# Redesigning a nanobody against an ABM domain-containing protein

The surface this nanobody covers is a patch of helices, strands and a connecting loop on an ABM domain-containing protein from Gammaproteobacteria. It mixes hydrophobic side chains with charged and polar ones.

Target sequence: MIIVHGTFPIRSEVRDDAISLMREMVMASRSEHGCVSYEFYVGLTDPNTLLLFQEWESVEALQGHYETDHMEDFLKALPEVLDGEISTRRYEVCSSQDDELDEEDDLMAPPSTPERKDRIIH

Starting nanobody: QVQLQESGGGLVQPGGSLRLSCAASGSISEHTLLGWYRQAPGKQREPVAISFTDDSTWYAEPVKGRFTISRDNAQNKVYLQMNSLKPEDTAVYYCWLHDLLRADGSWGQGTQVTVSS

Predicted starting complex, target first:
């Protein structure tokens, strides 16, 4: 699963237009194959910075999202409503199954030998 | 993360031309937005020109008809041709990249453009 979030600073004088653009983008994106969730949120202390939060089943689903006609329309409209640069970040959700396979438990398994980082050439 | 390096800035007289170049250290793809921003002394950094993923372009109003962005994906380069330069175009110009698929972006170090008689 892929998580993407980002911040969108919008110009206050065109806030209603920006919100309408983003609402249309949400509705179109939620209809895409492999979209788990997609929404813009208003910041409580800065209502002109919007947070996009999106979840996709796979990288292929996310790649398909960026190739849609509604994505192109969205991107071309952004410069007219933004008040700064967008900032985004992608996270790939790893299975926790490896942790379970490694876990001997809980945790506090005693070390098999003392750690001597400072002495090894350490 | 892709590293960007600008070149081609300098001092030019009003009405002159400059061509800025930006070299990217990694691959530019069909999911990559490319652009130029500028920052004049005492002002916020502002977008100047953007090349979208379908090769269409956007220009800020003060530069429309004078500036042209272009890209060469095969050579990992983006350019800004600046014609009919005015003193108000004086700024540090930054190459900008945003990869939609990786969801990250990069800035160049900036190149100074000074338009003065």

All structures and binding effects here are predictions from computer-built interfaces, and nothing is measured. Residues are numbered sequentially along each chain, with no antibody numbering scheme. Each trial adds binder mutations to the running best.

## Trial 1: W58G/A103S/G105D

The thing to know about W58G/A103S/G105D is that it strengthens the predicted interaction. In the binder's CDR2, Gly58 gives up tryptophan's contact with target Pro79 and hydrogen bond to Glu80. In CDR3, Ser103 bonds to target Thr88, as alanine's backbone did, while Asp105 only grazes target Ile86.

The binder also shifts, and its framework Arg45 forms a salt bridge with target Glu85. Removing the bulky tryptophan may allow this reseating, though no mutation is tested alone. All three carry forward.

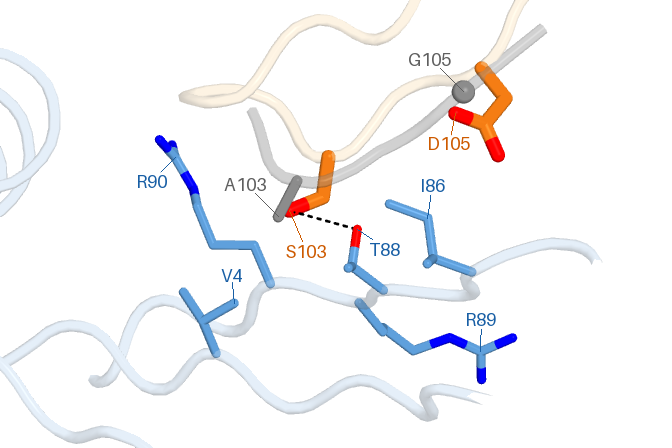
A103S and G105D near target Ile86, Thr88, Arg89 and Arg90, with old side chains gray, new ones orange and target residues blue. Throughout, dashed lines are the polar contacts of just the one model drawn; the description keeps to bonds found in a majority of the models.

## Trial 2: H31Y/D104E

Following H31Y/D104E, predicted binding is greatly enhanced. The binder's CDR1 His31 already touches target Gln63 and hydrogen-bonds to Glu67. Tyr31 keeps both interactions and also lies against Tyr66 and Glu67, so its longer ring plausibly covers more of this helix.

Binder Glu104 in CDR3 scarcely reaches the target, although a salt bridge appears between binder Glu46 and target Arg11. Tyrosine is the likelier contributor, and both mutations stay.

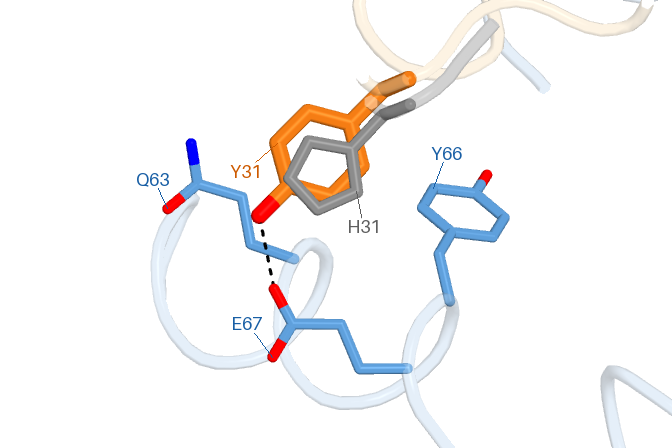
H31Y beside target Gln63, Tyr66 and Glu67.

## Trial 3: F52Y/H98F/L101I

With F52Y/H98F/L101I in place, the binder is predicted to fall far short of the running best. Beforehand, its CDR2 Phe52 rests on target Tyr66 and Leu75, while in CDR3 His98 meets target Thr88 and Leu101 meets Leu62, Gln63 and Tyr66. The mutant has no reliable docking position, so contacts cannot identify the cause.

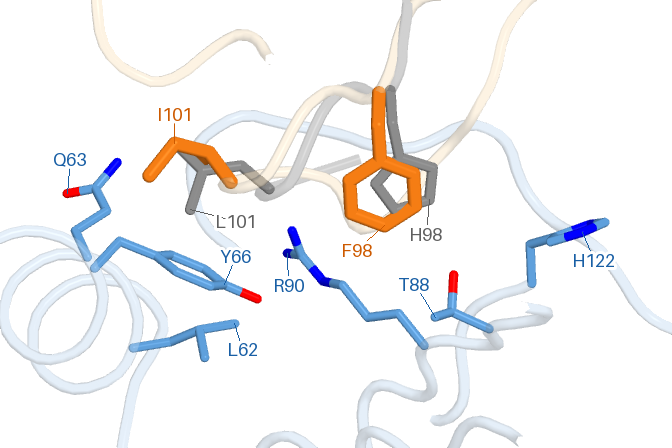
L101I and H98F with target Leu62, Gln63, Tyr66, Thr88 and Arg90.

## Trial 4: R102M/S103H

R102M/S103H weakens the modelled interaction. Binder position 102 only brushes target Arg90 with either side chain. Binder His103 actually reaches further than serine, adding target Val4, Arg90 and a hydrogen bond to Tyr66, while the binder's Glu46 loses its salt bridge. A partly buried imidazole might cost more than it earns, but the contacts don't settle it.

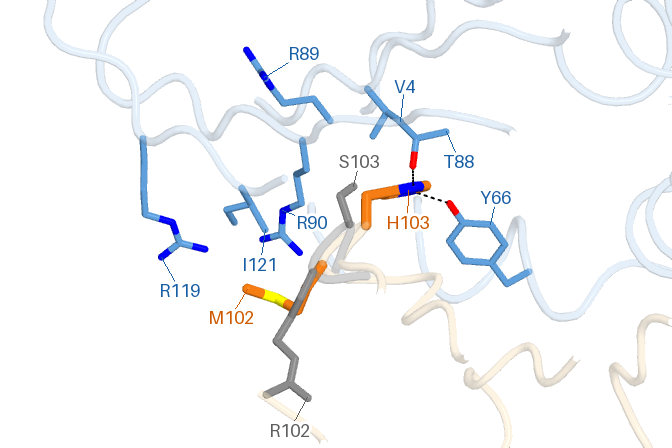
S103H and R102M near target Val4, Tyr66, Thr88, Arg89 and Arg90.

## Trial 5: Y31S/G58L

After Y31S/G58L, predicted binding drops sharply. Binder Ser31 retains only target Tyr66, losing Gln63 and the hydrogen bond to Glu67, probably because it is too short. Binder Leu58 finds little to hold, and the nanobody docks differently. Either mutation could drive that rearrangement.

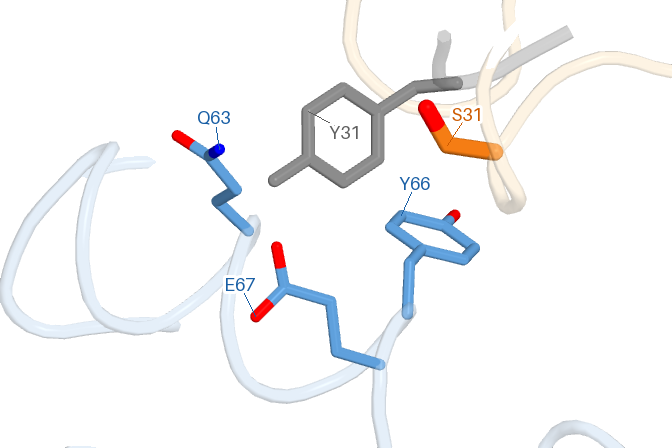
Y31S beside target Gln63, Tyr66 and Glu67.

## Trial 6: L33Y/H98T/S103Y

Carrying L33Y/H98T/S103Y, the binder is expected to underperform the running best by a wide margin. The mutations replace CDR1 Leu33, which sits on target Leu75, and two CDR3 residues that meet target Thr88. No dependable pose emerges. Two new tyrosines may crowd the interface, but that is a guess.

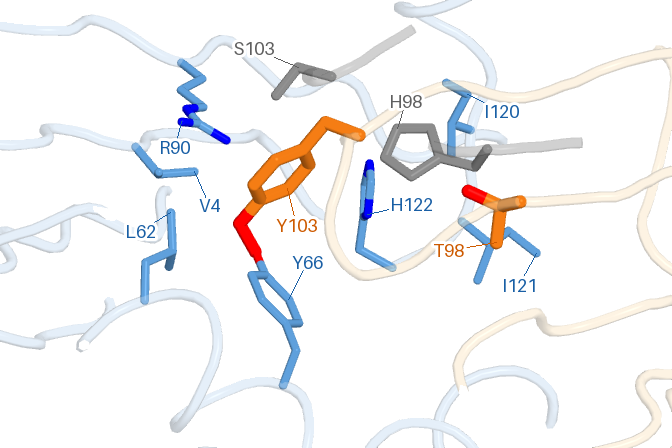
S103Y and H98T with target residues including Val4, Leu62, Tyr66 and Arg90.

## Trial 7: S56V/H98L/L100M

The main point about S56V/H98L/L100M is that it strengthens predicted binding. The binder's CDR2 Val56 adds target Lys76 to serine's contact with Glu72, and Leu98 takes over histidine's place against target Thr88. In CDR3, Met100 keeps the backbone hydrogen bond to target Tyr66 and extends to Leu75, which binder Ile50 now also touches.

More nonpolar contact around the target's Leu75 and the hydrocarbon stem of Lys76 is a reasonable explanation, though the credit belongs to the set. All three carry forward.

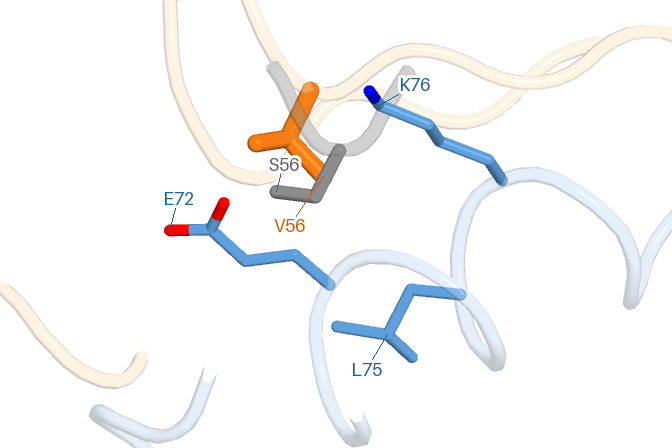
S56V beside target Glu72, Leu75 and Lys76.

## Trial 8: I50Q/D55S/V56P

Following I50Q/D55S/V56P, all in CDR2, modelled binding is reduced. Binder Gln50 swaps isoleucine's packing against target Leu75 for a hydrogen bond to its backbone, perhaps a poor trade at a greasy spot. Binder Ser55 makes no lasting contact, and Pro56 keeps valine's partners. Binder framework Tyr37 also loses its hydrogen bond to the backbone of target Gly84.

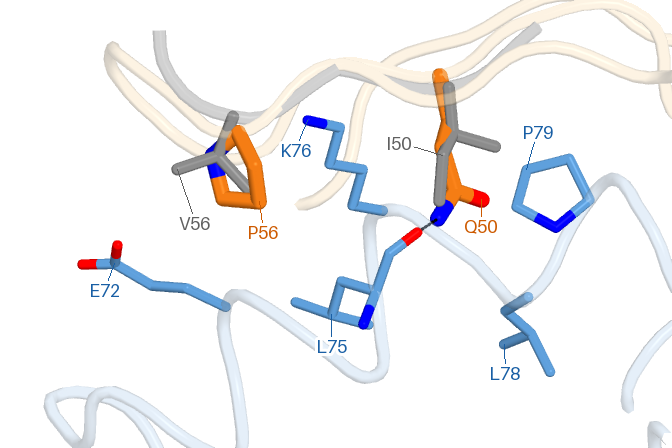
I50Q and V56P near target Glu72, Leu75, Lys76 and Pro79.

## Trial 9: E30N/T57E

With E30N/T57E in place, the binder appears in the model to match the running best. Its CDR1 Asn30 removes a negative charge near target Glu67, and its CDR2 Glu57 barely reaches target Lys76, just like threonine. Charges at this exposed rim may simply matter little. Neither mutation is kept.

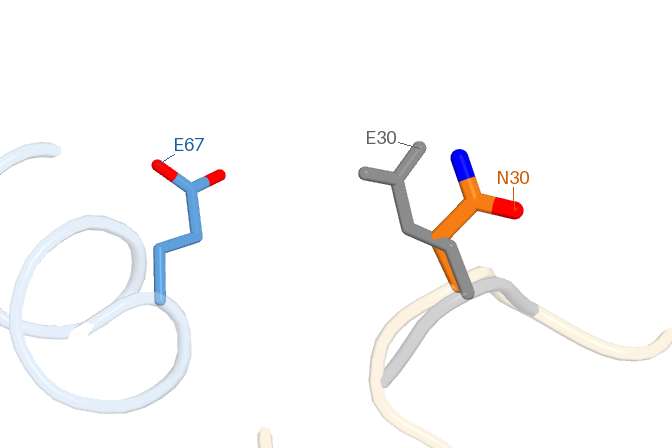
E30N near target Glu67.

## Trial 10: F52Y/M100L/S103A

F52Y/M100L/S103A leaves the predicted interaction essentially alone. Binder Tyr52 still meets target Leu75 and adds a hydrogen bond to the Tyr66 backbone. Binder Leu100 loses target Leu75, and Ala103 loses the bond to target Thr88. Gains and losses may cancel, and the running best stands. Tyrosine evidently can fit at 52, which points toward the CDR3 mutations in trial 3.

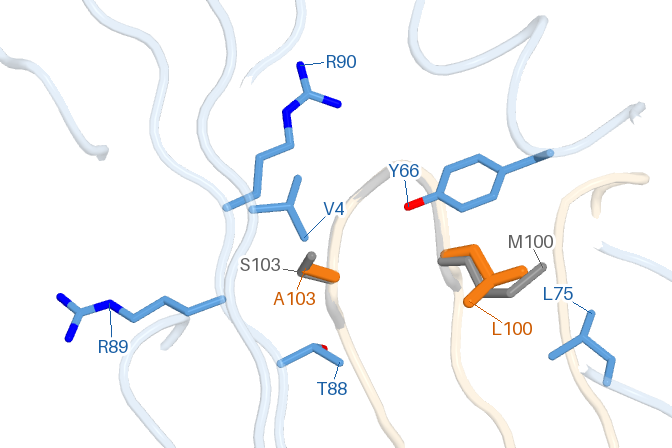
S103A and M100L with target Tyr66, Leu75, Thr88, Arg89 and Arg90.

## Trial 11: L33R/T57F

Once L33R/T57F is introduced, predicted binding is greatly reduced, and the model finds no convincing pose. Binder position 57 hardly touches the target beforehand, whereas Leu33 lies directly on target Leu75. Forcing a charged arginine against that hydrophobic side chain is the likelier problem.

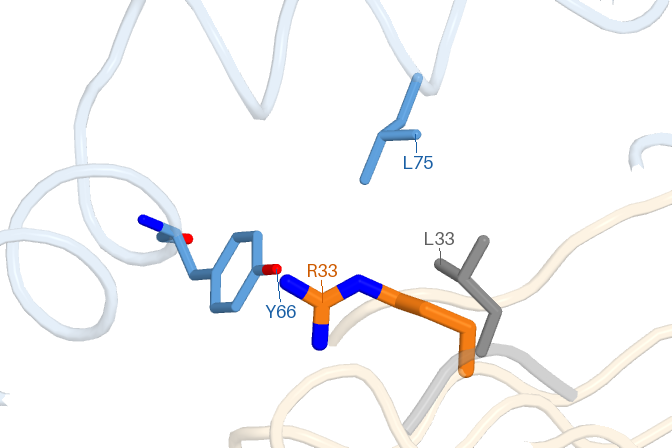
L33R near target Tyr66 and Leu75.

## Trial 12: Y31R/D55S/Y59R

With Y31R/D55S/Y59R, the binder is predicted to trail the running best badly. Arginine might seem a natural partner for target Glu67, yet binder Arg31 merely grazes Gln63 and loses tyrosine's other contacts. The binder's CDR2 positions 55 and 59 remain peripheral, and its Tyr37 bond disappears. Together with Ser31, this suggests that position 31 benefits from a ring.

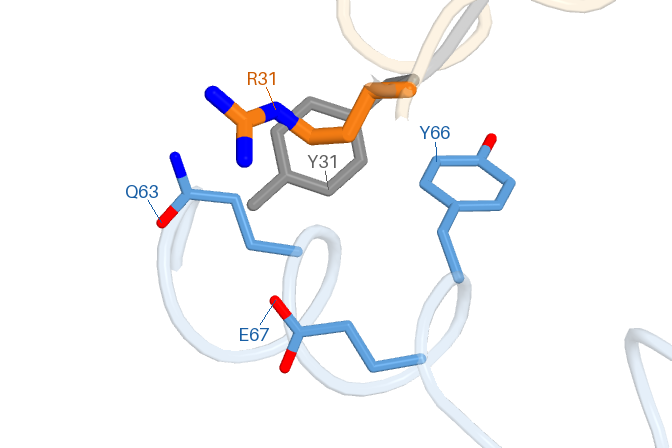
Y31R beside target Gln63, Tyr66 and Glu67.

## Trial 13: L33G/V56I/G58N

The upshot of L33G/V56I/G58N is a much weaker predicted interaction. Binder Gly33 has no side chain to offer target Leu75, Ile56 holds target Lys76 but loses Glu72, and Asn58 picks up target Pro79 and Glu80. The pose shifts, pulling binder Tyr31 off target Gln63 and Tyr66. A gap at 33, added bulk at 58, or both could be responsible.

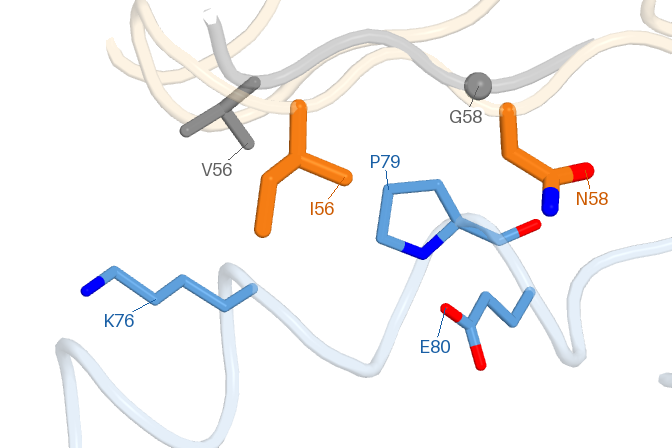
V56I and G58N near target Lys76, Pro79 and Glu80, with the old binder laid onto the new pose.

## Trial 14: L33Q/I50V

Following L33Q/I50V, computed binding falls steeply. The binder's polar Gln33 scarcely contacts target Leu75, and its shorter Val50 keeps Pro79 but no longer reaches Leu75. The target's leucine thus loses two hydrophobic partners at once, which likely explains much of the drop. Binder Tyr37 again loses its hydrogen bond.

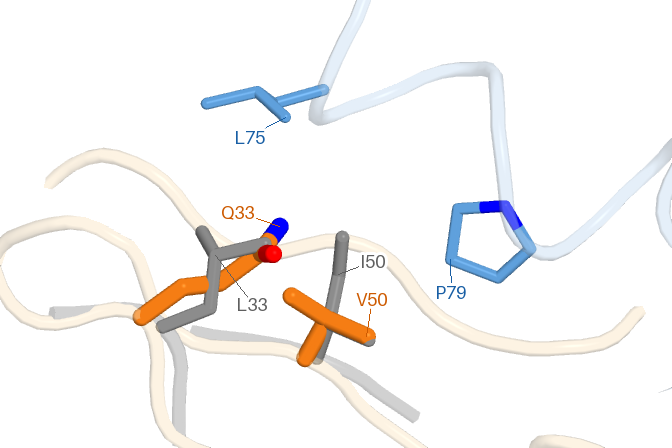
I50V and L33Q beside target Leu75 and Pro79.

## Trial 15: T53Q/V56T/S103A

With T53Q/V56T/S103A in place, the binder is expected to roughly equal the running best. Its CDR2 position 53 stays clear of the target, and Thr56, shaped much like valine, keeps target Glu72 and Lys76. Binder Ala103 again lies along the target strand without bonding to Thr88, so that bond looks dispensable. The running best is unchanged.

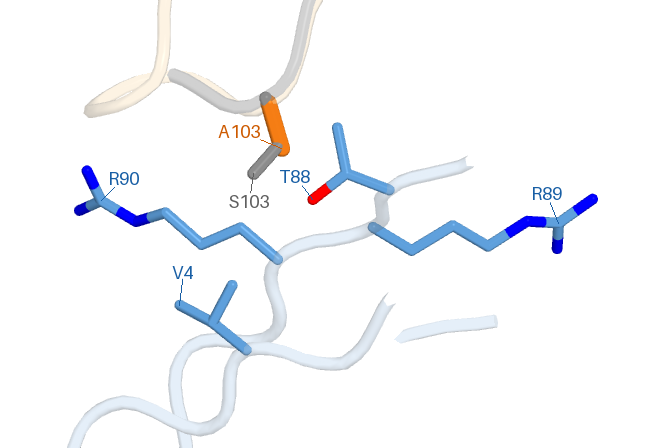
S103A near target Val4, Thr88, Arg89 and Arg90.

## Trial 16: Y59R/L98R/L101I

Y59R/L98R/L101I greatly weakens the modelled interaction. Binder Arg59 stays marginal, and Arg98 gains a hydrogen bond to target Thr88. Binder Ile101 keeps the backbone bond to target Arg90 but loses leucine's contacts with Leu62 and Gln63, perhaps because isoleucine branches closer to the backbone. The binder's Tyr37 and Ser103 also lose hydrogen bonds, and its Met100 leaves target Leu75, so the damage is spread out.

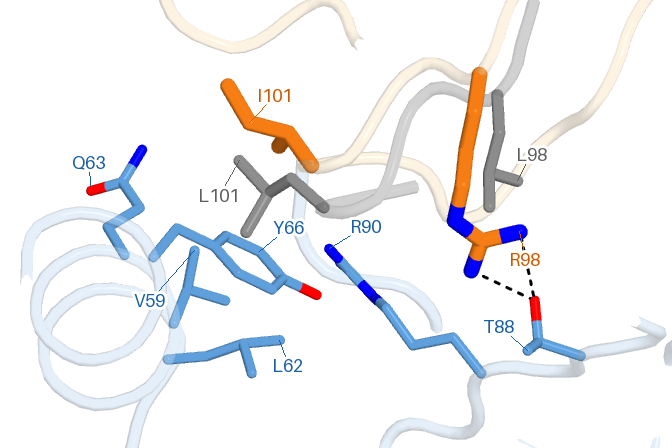
L101I and L98R with target Leu62, Gln63, Tyr66, Thr88 and Arg90.

## What this target wants from a binder

The overall best is the trial 7 design, carrying H31Y/S56V/W58G/H98L/L100M/A103S/D104E/G105D. It has a confidently modelled interface and is predicted to bind far better than the start.

Final sequence: QVQLQESGGGLVQPGGSLRLSCAASGSISEYTLLGWYRQAPGKQREPVAISFTDDVTGYAEPVKGRFTISRDNAQNKVYLQMNSLKPEDTAVYYCWLLDMLRSEDSWGQGTQVTVSS

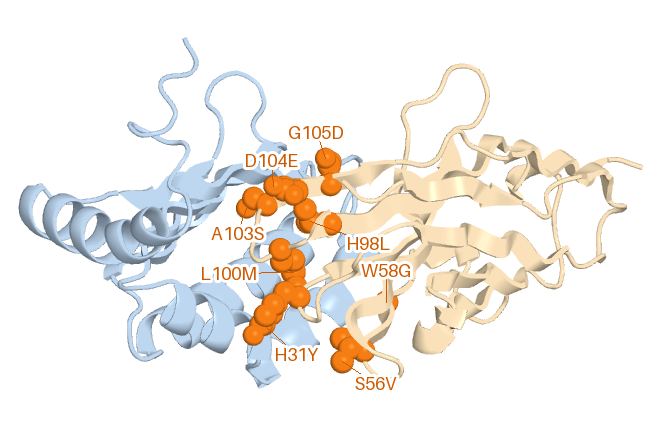
The final complex, with the target pale blue, the binder pale orange and side chains that differ from the start as orange spheres.

The predictions favor hydrophobic cover for target Leu75, supplied by binder Leu33, Ile50, Phe52 and Met100. They also favor tyrosine at binder 31 along target Gln63, Tyr66 and Glu67, and leucine at binder 101 against target Leu62 and Gln63. Backbone hydrogen bonds from binder 100 and 101 tie CDR3 to target Tyr66 and Arg90, while framework Tyr37 and Arg45 hold the target's Gly84 and Glu85.

Elsewhere on the binder, modest side chains fare well: serine or alanine at 103, valine or threonine at 56, leucine at 98 and glycine at 58. Rim positions 30, 53 and 57 seem to offer little.

The models argue against replacing binder Leu33 or Tyr31, putting isoleucine at 101, enlarging 103, or making 50 shorter or polar, although each was tested only alongside other mutations. Be especially wary of giving up close packing for an extra hydrogen bond or an inviting charge.